The target was an HTH cro/C1-type domain-containing protein from Alphaproteobacteria: MSEISTKAPDPMDIALGAAVRIRRRTIGMSQEALAEQCGVSFQQIQKYENGTNRISFSRLVQISRALKCRVTDLMDVFDGADKETGEDLDLLTRMRTPGALELLSAYERLPSDVRSSLVNLVRTLTAERAAAAPTPREKAERTTVPA

The starting design was a 71-residue minibinder: SMEAEIEANFTDEAAAAHLRRNEGLMGLPPRPPYSPRKLAVVRRIIVRDMKEALRNGAAPDDLRRQMAALR

The site centered on the target's hydrophobic Met12, Phe57, Met75 and Phe78, bordered by aspartates and arginines. The binder laid its third helix across this patch, while its second helix and the following loop reached target Phe57, Arg65 and Arg70. All structures and outcomes here were predicted by computer, not measured. Each candidate was made from, and compared with, the best design so far, called the reference.

The first candidate carried lysine in place of Arg37, which paired with target Asp82, and asparagine in place of Asp49, which hydrogen-bonded to the target's Phe57 backbone. Modeling suggested that the binder lost affinity. Asn49 kept that bond but Lys37 lost the salt bridge; either mutation could have been responsible.

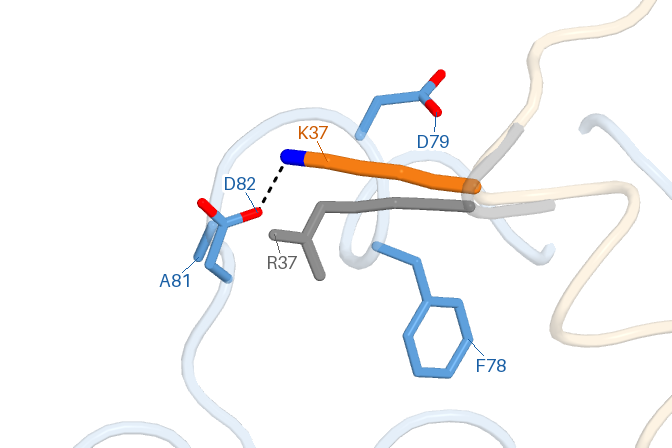
Lysine (orange) in place of Arg37 (gray), with target Phe78, Asp79 and Asp82 (blue). Throughout, dashed lines are the polar contacts of just the one model drawn; the text goes by what most predictions agree on, which may be fewer bonds.

Next came histidine in place of Leu25, leucine in place of Arg31, glutamine in place of Arg48 and glutamate in place of Asp49. On the target, the originals respectively grazed Arg65, paired with Asp73, paired with Asp13 and bonded to Phe57. Predicted association was disfavored relative to the reference. Both salt bridges vanished, as did Arg48's bond to the target's Ile55 backbone, possibly outweighing the added packing.

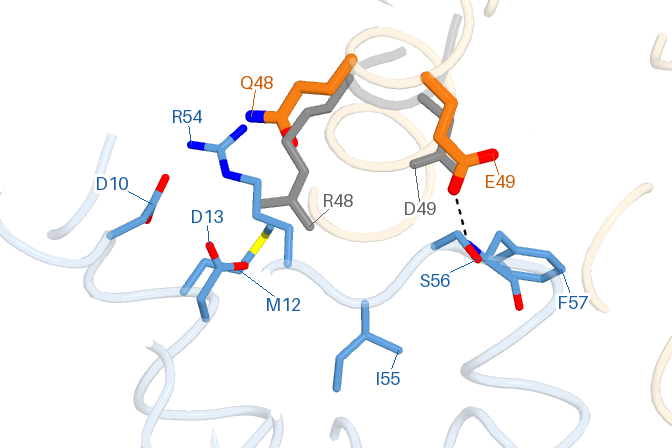
Glutamine and glutamate in place of Arg48 and Asp49, with target Asp13, Arg54 and Phe57.

Glutamate went in place of Tyr34, which rested on target Thr72, and leucine in place of Lys38, which bridged target Asp76 and Asp79. Computed affinity turned out much lower. Glu34 made little contact, and Leu38 lost both salt bridges and a backbone bond to target Thr72, suggesting that this acidic edge preferred a positive charge.

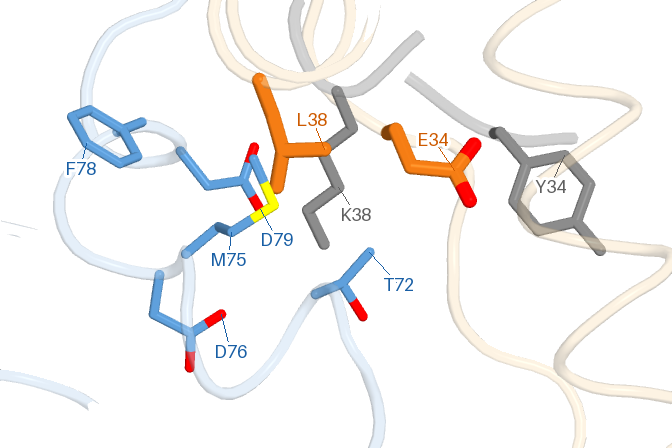
Leucine and glutamate in place of Lys38 and Tyr34, with target Thr72, Asp76 and Asp79.

The third helix received asparagine in place of Arg44, the partner of target Asp10, and leucine in place of Ile45, which touched target Met12, Ser56 and Phe57. Modeling indicated a loss of affinity. The salt bridge disappeared and Leu45 traded target Ser56 for Leu16, so charge or shape may have mattered.

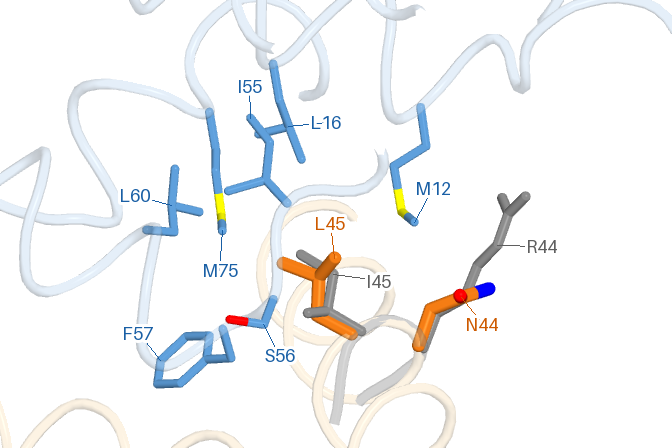
Leucine and asparagine in place of Ile45 and Arg44, with target Met12, Leu16 and Phe57.

Another candidate had glutamate in place of Arg37 and histidine in place of Arg44, the partners of target Asp82 and Asp10. Predicted association was on par with the reference, which was kept. Both positions still packed against the target without their salt bridges, so neither bridge seemed essential.

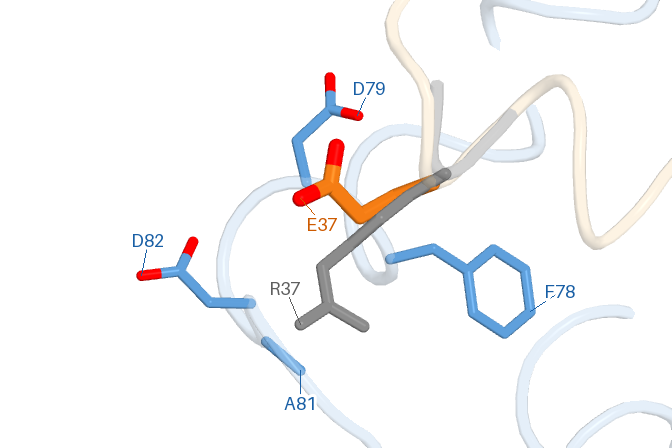
Glutamate in place of Arg37, with target Phe78, Asp79 and Asp82.

Methionines in place of Val41 and Ile45, both on target Met12, accompanied histidine in place of Arg48 and valine in place of Glu52, both near target Arg54. Computed affinity was far lower. Met41 lost target Met75, and His48 reached neither Asp13 nor Ile55 on the target, probably leaving the helix poorly seated.

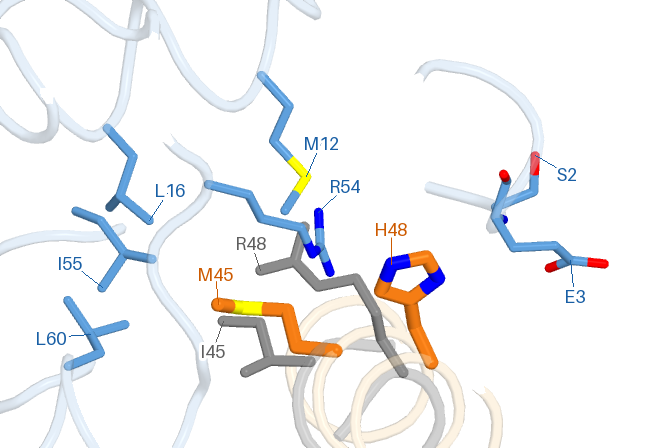
Methionine and histidine in place of Ile45 and Arg48, with target Met12, Arg54 and Leu60.

Leucines went in place of Arg31 and Arg44, which paired with target Asp73 and Asp10. Modeling suggested that affinity fell. The leucines touched target Arg70 and Met12 but could form no salt bridges. Since Arg44 had appeared dispensable, position 31 was the likelier cause.

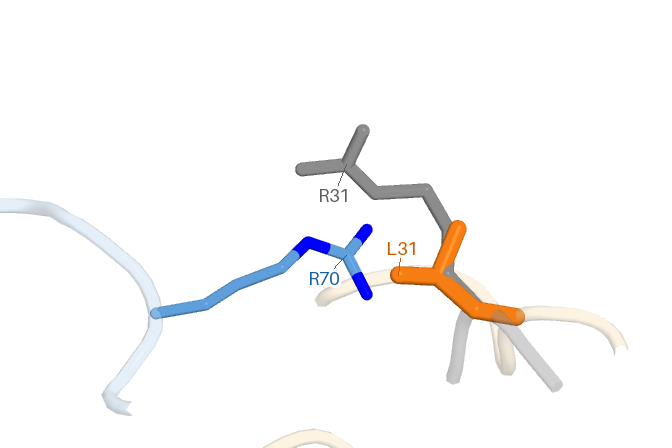
Leucine in place of Arg31 near target Arg70, with the old binder overlaid on the new pose.

Threonine in place of Asn22, which brushed target Phe57 and Val61, came with tyrosine in place of the loop's Leu28, which lay against target Arg70. Predicted association was favored, and this candidate became the reference. Thr22 packed against both neighbors, Tyr28 hydrogen-bonded to the target backbone at Lys68 and Cys69, and binder Glu23 gained backbone bonds too. Any of these could have helped.

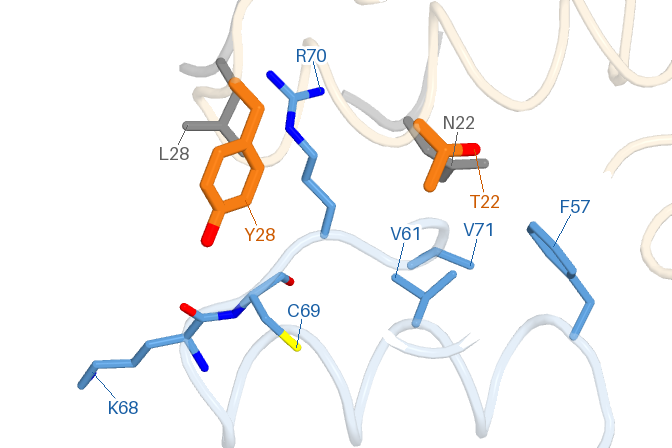
Tyrosine and threonine in place of Leu28 and Asn22, with target Val61, Lys68 and Cys69.

Histidine in place of Val41 and threonine in place of Ile45 changed two residues covering target Met12. Computed affinity turned out lower. Neither newcomer reached that methionine, and new salt bridges to target Arg54 apparently could not make up for the lost hydrophobic contact.

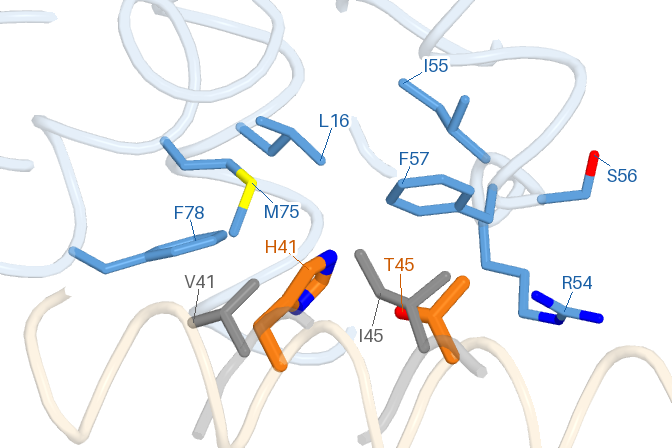
Threonine and histidine in place of Ile45 and Val41, with target Phe57, Met75 and Phe78.

Leucine went in place of His18 and valine in place of Ile46, both of which touched target Phe57. Modeling suggested that the binder gained affinity, and both mutations were carried forward. The contacts stayed the same; leucine may have suited the nonpolar ring better, though its effect was not isolated.

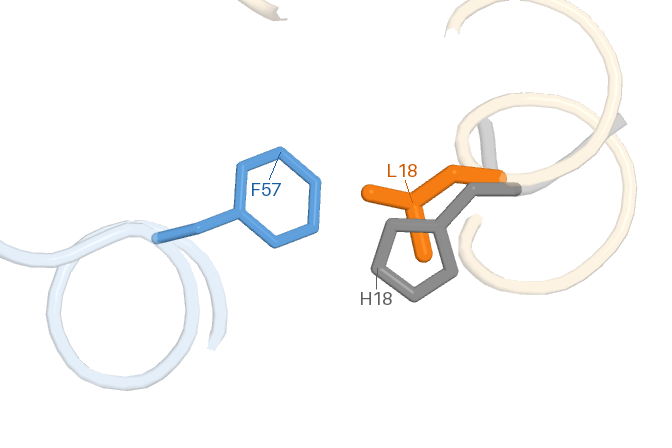
Leucine in place of His18, with target Phe57.

Tyrosine in place of Leu19, which touched target Phe57 and Thr72, was paired with lysine in place of Arg31, beside target Arg70. Predicted association was disfavored. Lys31 kept the like-charge contact, while Tyr19 left target Phe57 for Met75, perhaps displacing binder Val42, which lost its contact there.

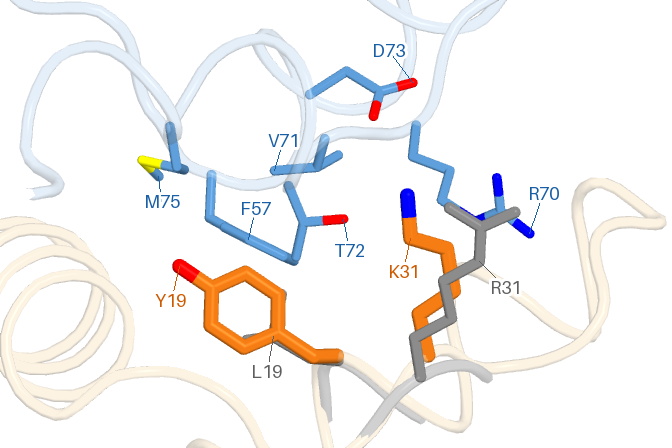
Tyrosine and lysine in place of Leu19 and Arg31, with target Phe57, Arg70 and Met75.

Glycine went in place of Tyr28, which bonded to the target backbone, and glutamate in place of Arg43, which had no lasting target contact. Computed affinity dropped. Glu43 remained unengaged and Gly28 only skimmed target Arg70, suggesting that the loop needed a side chain there.

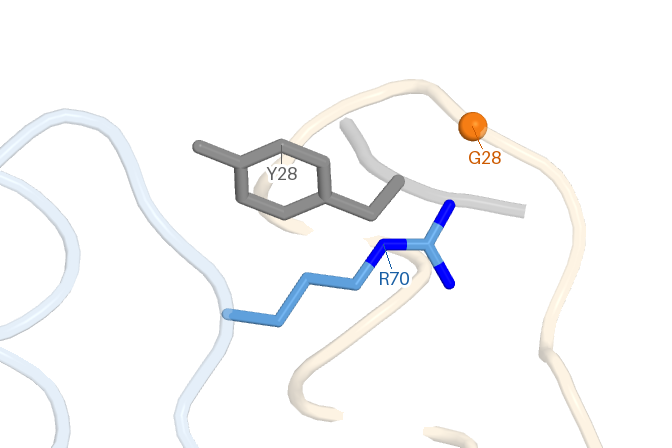
Glycine in place of Tyr28 near target Arg70, with the old binder overlaid on the new pose.

Leucine in place of Tyr28, which bonded to target Lys68 and Cys69, joined three mutations outside the interface: alanines in place of Asp12 and Asp62, and serine in place of Ala14. Modeling indicated a gain in affinity, making this the reference. Leu28 still rested on target Arg70 but lacked tyrosine's hydrogen bonds, so the contacts did not explain the gain.

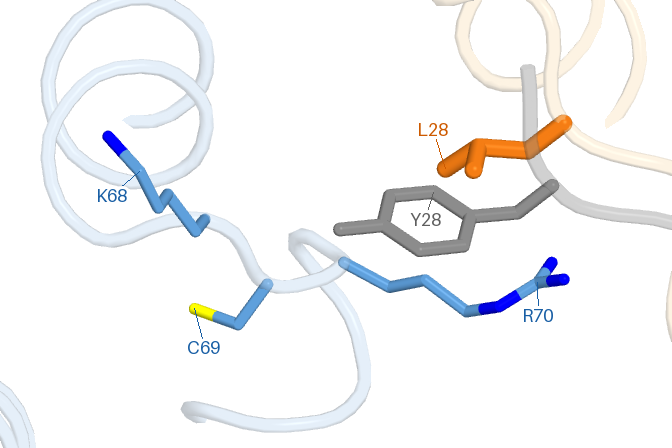
Leucine in place of Tyr28, with target Lys68, Cys69 and Arg70.

Glutamine in place of Arg31, beside target Arg70, came with lysine in place of Arg37, now on target Phe78 and Asp79. Predicted association matched the reference, which stayed. Gln31 exchanged a like-charge contact for a hydrogen bond while Lys37 largely withdrew; the effects may have been small or offsetting.

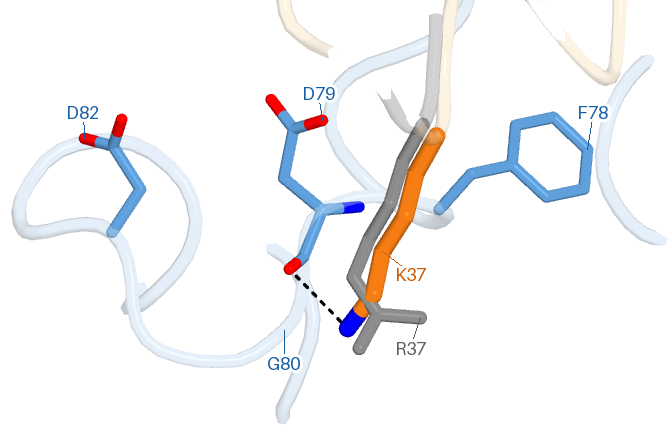
Lysine in place of Arg37, with target Phe78 and Asp79.

Phenylalanine went in place of Leu18, on target Phe57, and proline in place of Leu28, on target Arg70. Computed affinity turned out much lower. Phe18 kept its contact, but binder Leu19 lost target Phe57. Pro28 scarcely reached target Arg70, whose salt bridge with binder Glu23 broke. Crowding or a distorted loop could have been responsible.

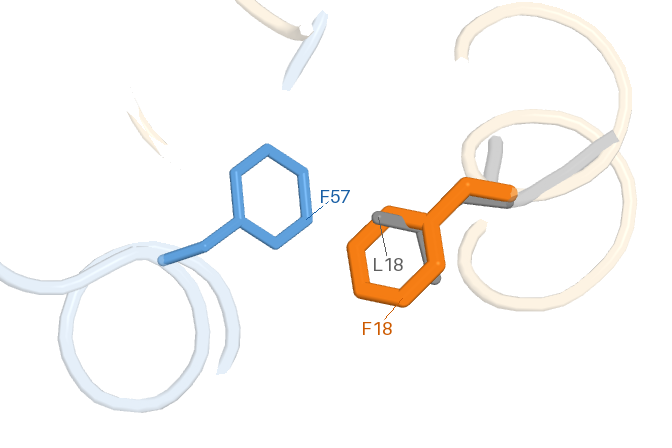
Phenylalanine in place of Leu18, with target Phe57.

The second helix received leucine in place of Thr22, on target Val61, and glutamate in place of Met26, on target Arg65. Modeling suggested that the binder lost affinity. Leu22 added target Val71 and Glu26 formed a salt bridge, but binder Leu19 again left target Phe57, perhaps the more valuable contact.

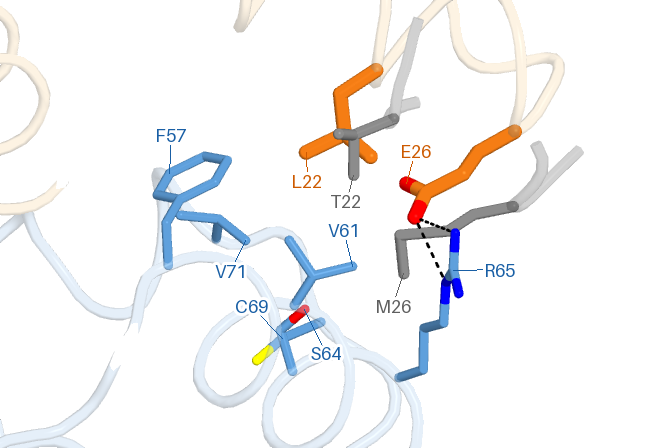
Leucine and glutamate in place of Thr22 and Met26, with target Val61, Arg65 and Val71.

Another candidate combined glutamate in place of Met26, aspartate in place of Arg31, tyrosine in place of Ser35 and leucine in place of Val41. The originals touched target Arg65, Arg70, Asp79 and Met12, respectively. Predicted association was disfavored. Leu41 kept its packing, but Glu26 and much of the loop lost contact, a plausible cause.

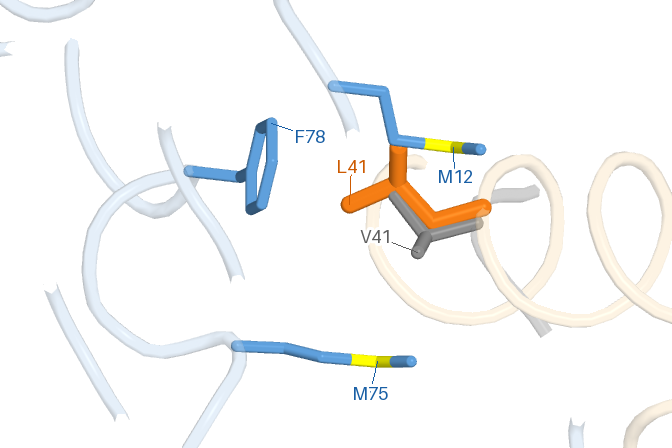
Leucine in place of Val41, with target Met12, Met75 and Phe78.

Glutamate in place of Met26, on target Arg65, was also tried with arginine in place of Glu52, which grazed target Arg54. Computed affinity was lower. Neither new residue held a contact. Every candidate with Glu26 had fared worse, hinting that methionine's packing was preferable to an opposite charge.

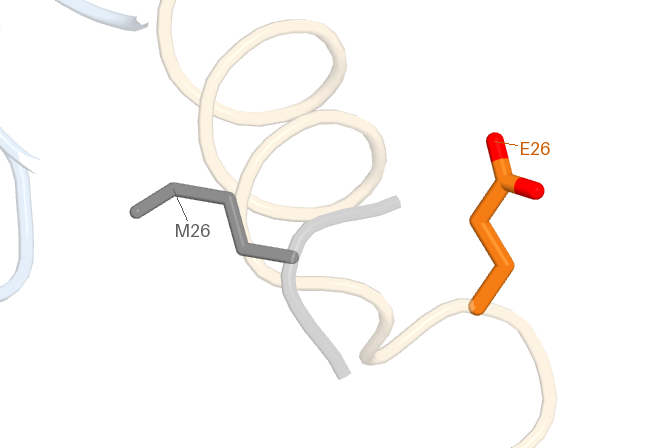
Glutamate in place of Met26, with the old binder overlaid on the new pose.

Tyrosine went in place of Pro30, which brushed target Arg70, and tryptophan in place of Val41, which sat among target Met12, Met75 and Phe78. Modeling indicated a loss of affinity. Tyr30 found no steady partner, and Trp41 lost target Met75, possibly because its ring fitted poorly.

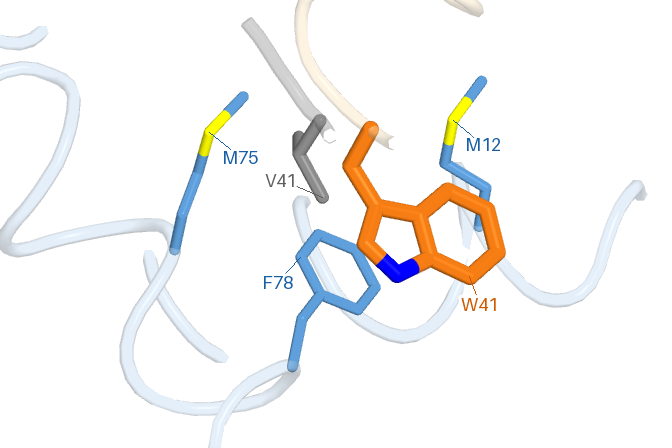
Tryptophan in place of Val41, with target Met12, Met75 and Phe78.

The best design carried Ala12, Ser14, Leu18, Thr22, Val46 and Ala62, with Leu28 restored. Its interface was modeled with confidence, and its predicted binding was far better than at the start: SMEAEIEANFTAESAAALLRRTEGLMGLPPRPPYSPRKLAVVRRIVVRDMKEALRNGAAPDALRRQMAALR

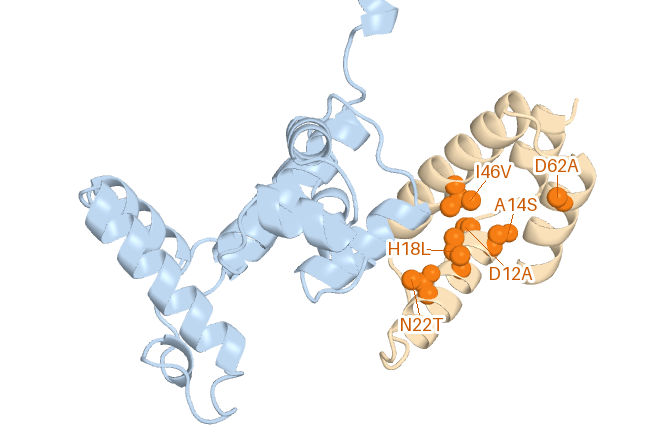
The final complex, with the target pale blue, the binder pale orange and mutated side chains as orange spheres.

The predictions favored a binder that covered the target's hydrophobic patch with modest aliphatic side chains: Leu18, Leu19, Val42 and Val46 around target Phe57, and Val41 and Ile45 over target Met12. At the edges, they favored a small Thr22 against target Val61, and nonpolar Met26 and Leu28 along target Arg65 and Arg70. Charge appeared most useful at binder Lys38, facing target Asp76 and Asp79, at Arg48, facing target Asp13, and at Glu23, facing target Arg70. Binder positions 37 and 44 were more tolerant.

The predictions disfavored binders with aromatic residues at 18, 19 or 41, polar residues at 41 and 45, glutamate at 26, glycine or proline at 28, or no positive charge at 38 or 48. Because every candidate combined mutations, each of these preferences remained an inference.